The target was an AB hydrolase-1 domain-containing protein from a Candidatus Lokiarchaeota archaeon, possibly just one domain of it.

Target sequence: MAEAKERPSIFANIDSELPEEQLSKLFLEAIMEWIEDIEERYIETNGITLHTVIIGEGEPLVLLHGFPDFWYGWKNLVPLIKDKFQLIIPDMRGYNLSDKPEGVENYRIELLIEDIIGLVKELNLKSIFLTGHDWGGVLSWFIAEKYPDKIRKLGIIKI

Starting minibinder sequence: MLEIIVFFRVNPGEDAEKPRKQAEKMVKALKEELGDKVDVELYEDDGKYPVVVIESDDEDAREIIIKIYFENLL

Backbone model:
């Protein structure tokens, strides 16, 4: 007597106790129902690993989320621009599926800058378009100040 | 209040004419689509790249402003 219990996922959707990785996968699967060319990468950079979502083809555009947020914060924008850009959307250190080193010293702006620069290097990109929201906007400004040759255009969005 | 600040970088050895025209195109697109629902300023500094500052307190215009910004990055 074996019962394969397959409860309808409607109550699994209400179940906020799912592990973070499973929740992130559900978000990815939801967006994949209307966006085909989504790639997930775990990219080693600056001594940590960044979970990074890559969507679309075209000129490389890095999108940096704010606080509290993660790559999915850009989801509504994706269908509007994925035909013109290769969107590169990391979870910054300390967020979602990226490494979360302990101690406030591991979150200095200088380390976050090198995270993104190392990410760009690992993707074999010479230069990028860069847009950041909120804290991601602040980080984006510092990246462009330190590495101006790598930033073709910089946008900073505050809401 | 939505604010977008756009820095139109100039490649080493290139003049700012092409980035300036790109910045002007972005300003024009925003004004034509949104009129007085958006405040857009273009700043030019000698020896520096163009900077466009986009501001709006119209919450209904927010998404289309962001869309136009991205559409005009290239």
């Amino acid at each position: 007597m074996a019962e394969a219990k397959e409860r309808p996922s409607i109550f699994a959707n209400i179940d906020s106790e799912l592990p973070e990785e499973q929740l992130s996968k559900l978000f990815l699967e939801a967006i994949m129902e209307w966006i085909e060319d989504i790639e997930e990468r775990y990219i080693e950079t600056n001594g940590i690993t960044l979970h990074t979502v890559i969507i679309g083809e075209g000129e490389p555009l890095v999108l940096l989320h704010g606080f509290p947020d993660f790559w999915y914060g850009w989801k509504n924008l994706v269908p509007l621009i994925k035909d013109k850009f290769q969107l590169i959307i990391p979870d910054m250190r300390g967020y979602n599926l990226s490494d979360k080193p302990e101690g406030v010293e591991n979150y200095r702006i200088e380390l976050l800058i090198e995270d993104i620069i190392g990410l760009v290097k690992e993707l074999n990109l010479k230069s990028i378009f860069l847009t950041g929201h909120d804290w991601g906007g602040v980080l984006s400004w510092f990246i462009a100040e330190k590495y101006p040759d790598k930033i073709r255009k910089l946008g900073i969005i505050k809401i | 209040m939505l604010e977008i600040i756009v820095f139109f970088r100039v490649n080493p050895g290139e003049d700012a004419e092409k980035p300036r025209k790109q910045a002007e195109k972005m300003v024009k697109a925003l004004k034509e689509e949104l009129g007085d629902k958006v405040d857009v300023e273009l700043y030019e500094d000698d020896g520096k790249y163009p900077v466009v500052v986009i501001e709006s307190d119209d919450e209904d215009a927010r998404e289309i402003i962001i869309k136009i910004y991205f559409e005009n990055l290239l």

All structures and outcomes described here are a model's predictions and have not been verified by experiment.

Trial 1 made the substitution F8Q, which basically boosted predicted binding. Phe8, in a loop after the binder's first strand, had rested against the target's Lys153. Gln8 kept that contact and added a hydrogen bond to the lysine, which probably explained the gain. This variant became the parent sequence.

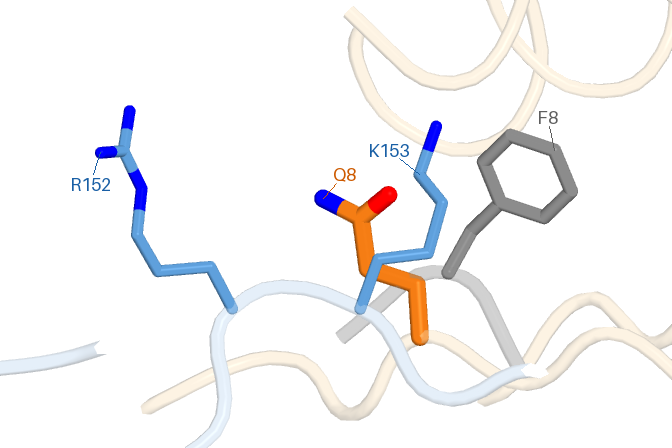
F8Q beside target Arg152 and Lys153, with the old side chain gray, the new one orange and target residues blue. In every panel, a dashed line is a polar contact in that particular model; the description keeps to bonds found in a majority of the models.

When F70I was applied in trial 2, predicted binding went down sharply. Phe70, on the binder's second helix, had sat among target Leu61, Leu63, Leu77, Ile81, Thr131 and Ile157. Ile70 picked up Phe85 but no longer reached Leu63, Thr131 or Ile157. The shorter, branched side chain apparently underfilled this largely hydrophobic pocket, and it was dropped.

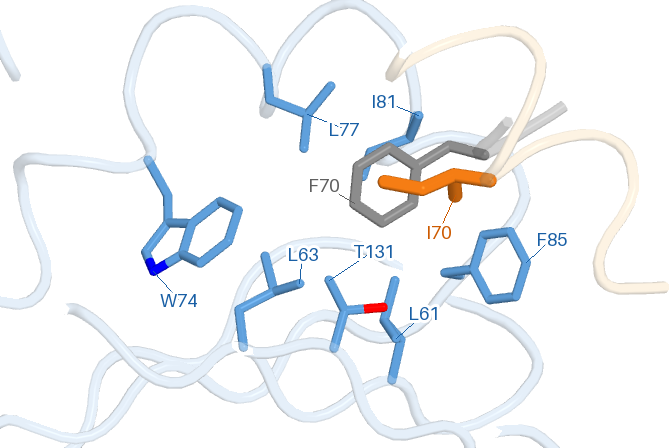
F70I among target Leu61, Leu63, Leu77, Ile81, Phe85 and Thr131.

In trial 3, the L2F, I4R, V6I variant was a worse predicted binder than the parent sequence. All three positions lay on the binder's first strand. Arg4 gave up the contact with target Ile157 and brought a positive charge close to Lys158, while Phe2 and Ile6 only grazed the target. The backbone hydrogen bonds from binder Glu3, Ile5 and Phe7 to target Lys158, Ile156 and Leu154 disappeared. Losing this strand pairing was the likely cost, though no single substitution could be blamed. None was kept.

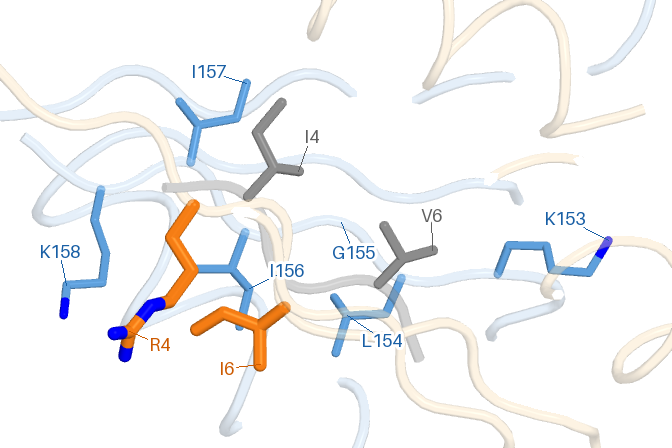
I4R and V6I alongside target Lys153 through Lys158.

Trial 4 tested M26L, which basically left predicted binding as it was. Neither methionine nor leucine at this position in the binder's first helix made steady contact with the target. The parent sequence stayed.

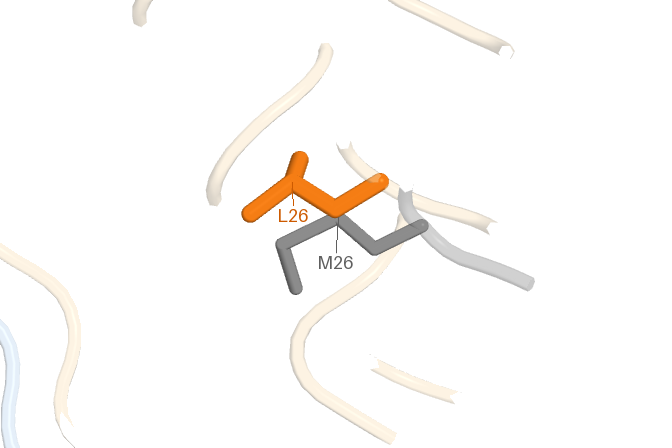
M26L, with no target residue near enough to be drawn.

With F7G and F70Y applied in trial 5, predicted binding fell steeply. Gly7 kept the backbone hydrogen bond to target Leu154 but had no side chain to lay against Trp141 and Leu154. Tyr70 lost target Leu63, Thr131 and Ile157, perhaps because its hydroxyl was hard to accommodate in the greasy pocket. Either substitution could have done the damage, and both were discarded.

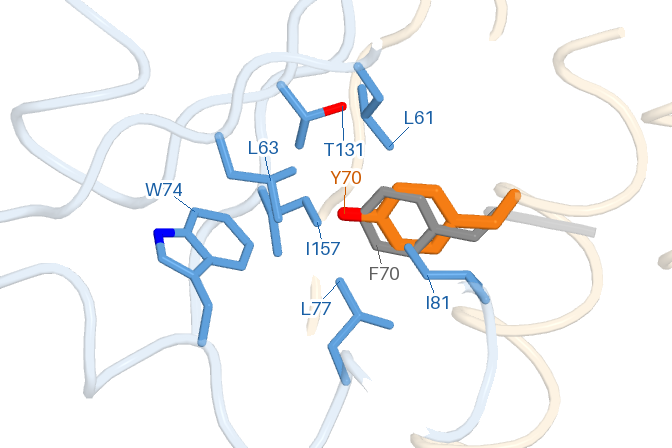
F70Y among target Leu61, Leu63, Leu77, Ile81, Thr131 and Ile157.

The Q22Y, L73W variant of trial 6 was a far worse predicted binder than the parent sequence. Position 22, in the binder's first helix, only brushed target Lys153 either way. On the second helix, Trp73 kept the leucine's contacts with target Phe85, Phe129 and Lys153, but traded Leu61 for Leu154 and Gly155. Binder Tyr69 meanwhile lost target Gly155, and binder Phe70 lost Leu63. The bulky indole may have crowded its neighbours, although it was not tested alone. Neither substitution was retained.

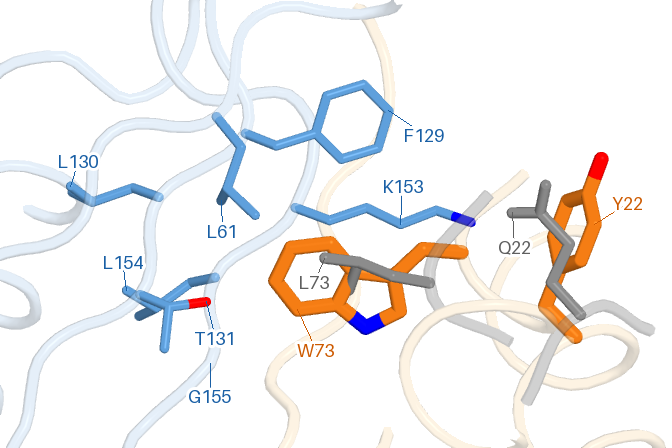
L73W and Q22Y with target Leu61, Phe129 and Lys153 through Gly155.

Trial 7 introduced F70R, which cut predicted binding drastically. The model could not place this binder with confidence, so its contacts could not be interpreted. Burying a charge among the target leucines and isoleucines that had surrounded Phe70 would presumably be costly. The phenylalanine stayed.

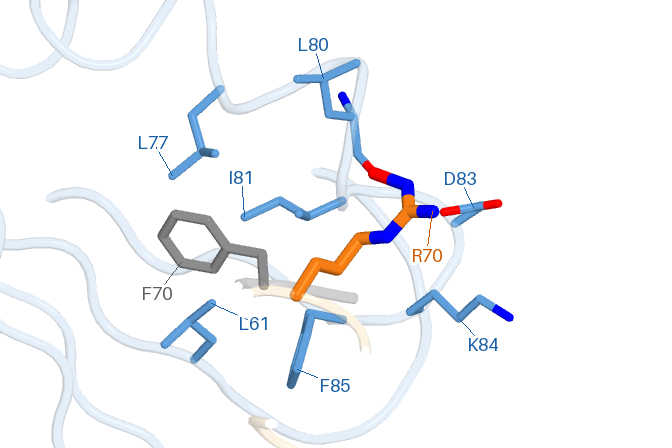
F70R with target Leu61, Leu77, Leu80, Ile81 and Phe85.

When I4P was applied in trial 8, predicted binding went down. Ile4 had leaned on target Ile157, whereas Pro4 touched Lys158 and the binder shifted. The backbone hydrogen bonds of binder Glu3, Ile5 and Phe7 gave way to new ones from binder Arg9 and Asn11 to target Leu154 and Arg152. Proline lacks an amide hydrogen and fits strands poorly, so it probably upset the original pairing. It was not kept.

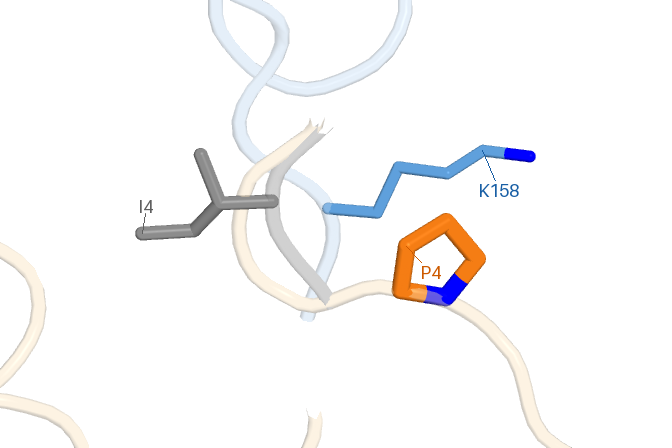
I4P near target Lys158, with the old binder laid onto the new pose.

In trial 9, the F7Y, Q8L variant was a better predicted binder than the parent sequence. Tyr7 preserved the ring's contacts with target Trp141 and Leu154, along with the backbone hydrogen bond, and also reached Ile156. Leu8 lay against target Lys153 without the glutamine's hydrogen bond, so that bond seemed dispensable here. Better nonpolar contact may have driven the gain, but the two contributions could not be separated. Both were carried forward.

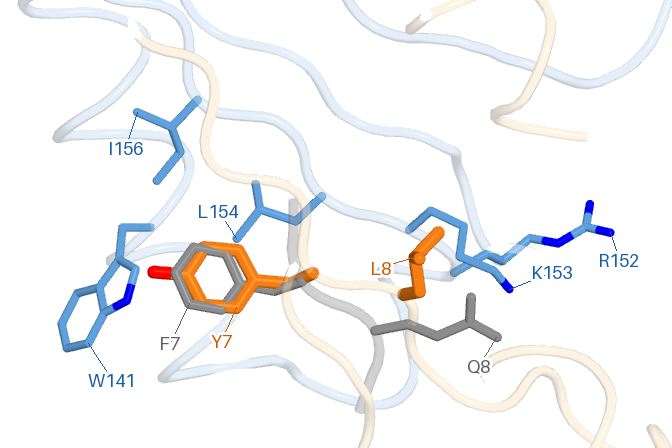
F7Y and Q8L with target Trp141, Lys153, Leu154 and Ile156.

Trial 10 combined R9M, D45R and E55K, which together boosted predicted binding. In the binder's loop, Arg9 had contacted target Pro148, Ile151 and Arg152, whereas Met9 settled against Ile151, Lys153 and Leu154. Binder Asn11 gained a hydrogen bond to the backbone of target Arg152, and binder Glu14 formed a salt bridge with Lys153. On the binder's second and third strands, Arg45 only skimmed target Trp141 and Lys55 made no lasting contact. An uncharged residue 9 plausibly suited this hydrophobic patch edged with positive charges, though the gain belonged to the set. This variant became the parent sequence.

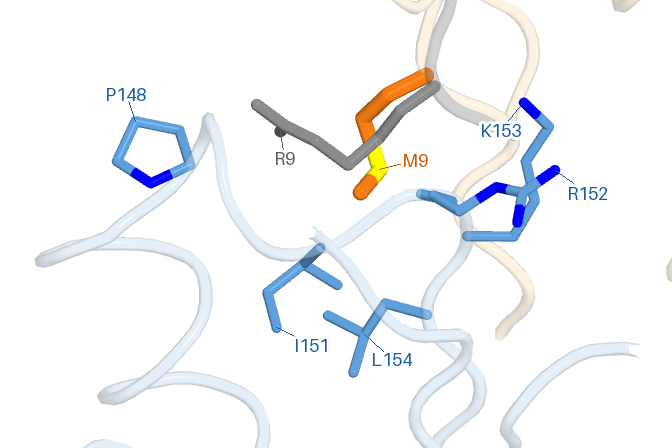
R9M with target Pro148 and Ile151 through Leu154.

With Y7F, L8F and E14D applied in trial 11, predicted binding dropped a long way. Phe7 lost target Ile156, while Phe8 still lay against Lys153. The shorter Asp14, in the binder's loop, no longer formed the salt bridge to that lysine. Binder Met9 also moved off target Lys153 and Leu154 toward Pro148 and Arg152. Any of these losses might have mattered, and all three substitutions were rejected.

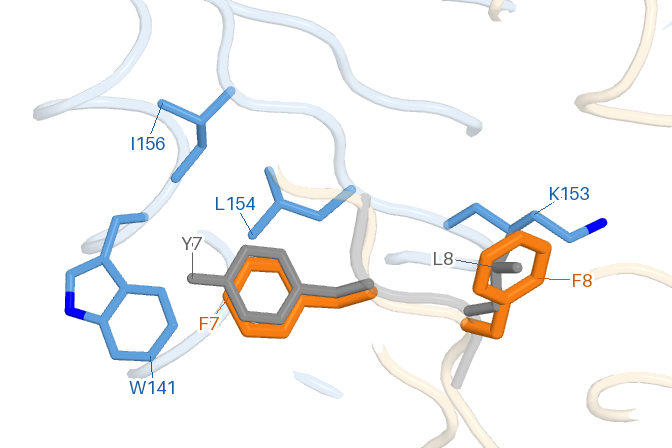
Y7F and L8F with target Trp141, Lys153, Leu154 and Ile156.

The Y7V variant of trial 12 was a much weaker predicted binder than the parent sequence. Val7 still touched target Leu154 and hydrogen-bonded to its backbone, but fell short of Trp141 and Ile156. Binder Met9 and Asn11 lost contacts too. Since valine favors strands, the missing aromatic ring was the likelier cause. Tyr7 was retained.

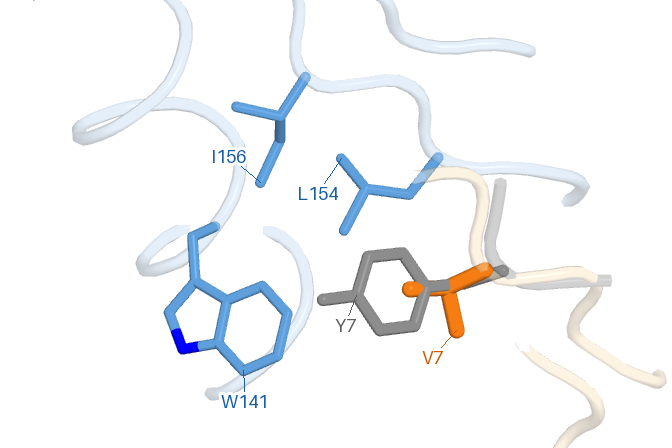
Y7V facing target Trp141, Leu154 and Ile156.

Trial 13 tested E3L, which greatly reduced predicted binding. Leu3, on the binder's first strand, kept the backbone hydrogen bond to target Lys158, and the only loss was a distant contact between binder Phe70 and target Phe85. The contacts did not explain so large a drop. Glu3 stayed.

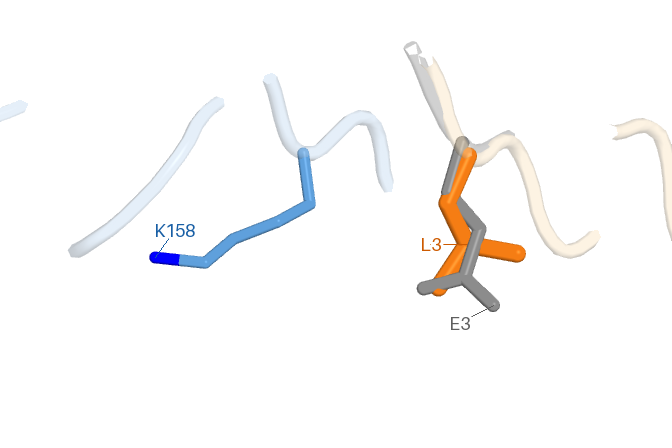
E3L next to target Lys158.

When L74E was applied in trial 14, predicted binding fell heavily. Leu74, the binder's last residue, had nestled against target Glu59, Lys84, Phe85 and Phe129. Glu74 lost Lys84 and Phe129 and put a negative charge near Glu59. Repulsion and poorer cover of the aromatic patch probably both contributed, and the substitution was dropped.

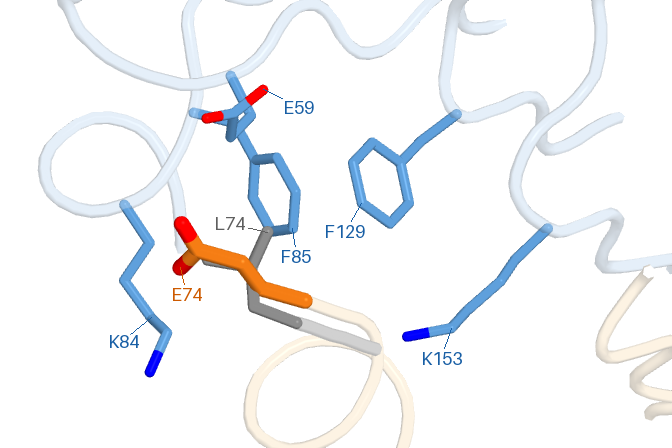
L74E with target Glu59, Lys84, Phe85 and Phe129.

In trial 15, the R62Q, E71D variant was a far poorer predicted binder than the parent sequence. Both positions lay on the binder's second helix. Residue 62 made only glancing contact with target Ile159 before and after, and Asp71 actually gained a salt bridge to target Lys84. Farther away, binder Tyr7 lost target Ile156 and binder Met9 lost Lys153. The local contacts did not account for the result, though aspartate's low helix propensity may have played a part. Neither substitution was kept.

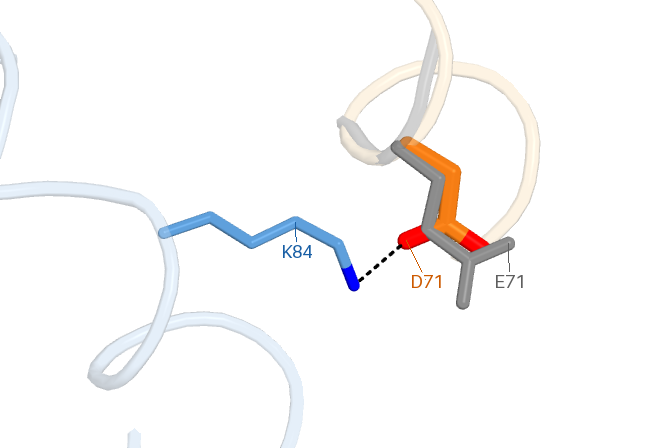
E71D near target Lys84.

Trial 16 made the substitution M9G, which reduced predicted binding. Gly9 gave up the methionine's contacts with target Ile151, Lys153 and Leu154 and merely brushed Arg152. Binder Asn11 let go of target Arg152, and binder Tyr7 lost Ile156. This suggested that Met9 both covered the patch and steadied the loop, and it was retained.

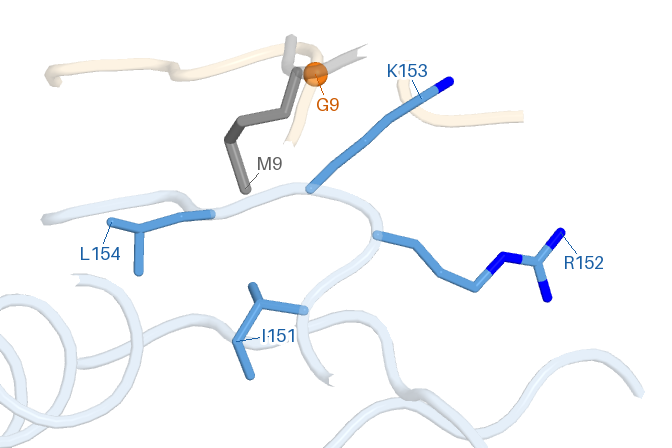
M9G with target Ile151 through Leu154.

The best design overall came from trial 10. It differed from the start by F7Y, F8L, R9M, D45R and E55K, and was predicted to bind far better, with a confidently modelled interface.

Final sequence: MLEIIVYLMVNPGEDAEKPRKQAEKMVKALKEELGDKVDVELYERDGKYPVVVIKSDDEDAREIIIKIYFENLL

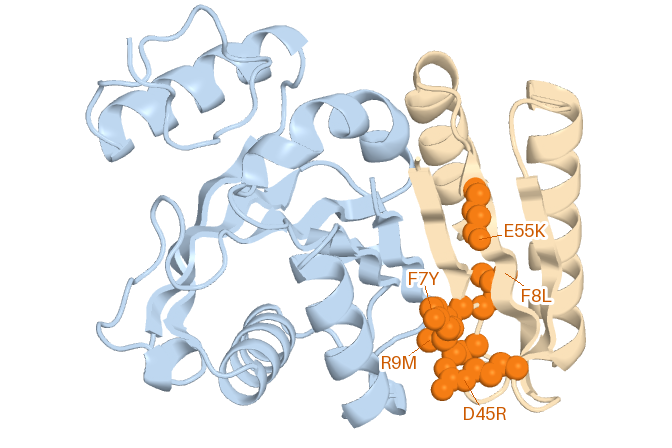
The whole final complex, with the target pale blue, the binder pale orange and side chains that differ from the start as orange spheres.

For this target, the predictions favored a binder strand paired through the backbone of residues 3, 5 and 7 with target Lys158, Ile156 and Leu154. Along that strand they favored glutamate at 3, for unclear reasons, isoleucine at 4 against target Ile157, and an aromatic ring at 7 reaching Trp141, with tyrosine in the best design. In the following loop, the preferred combination was Leu8 and Met9 for nonpolar contact around target Ile151, Lys153 and Leu154, with Asn11 and Glu14 as polar partners for target Arg152 and Lys153.

On the second helix, the predictions favored phenylalanine at binder position 70, filling the pocket lined by target Leu61, Leu63, Leu77 and Ile81. Beside it, binder Tyr69 hydrogen-bonded to target Thr131, and leucines at 73 and 74 covered target Phe85 and Phe129. The predictions argued against proline at 4, small side chains at 7 or 9, leucine at 3, isoleucine or arginine at 70, and a negative charge at 74. Arginine at 4, tyrosine at 70 and tryptophan at 73 also looked unfavorable, but were tested only alongside other substitutions.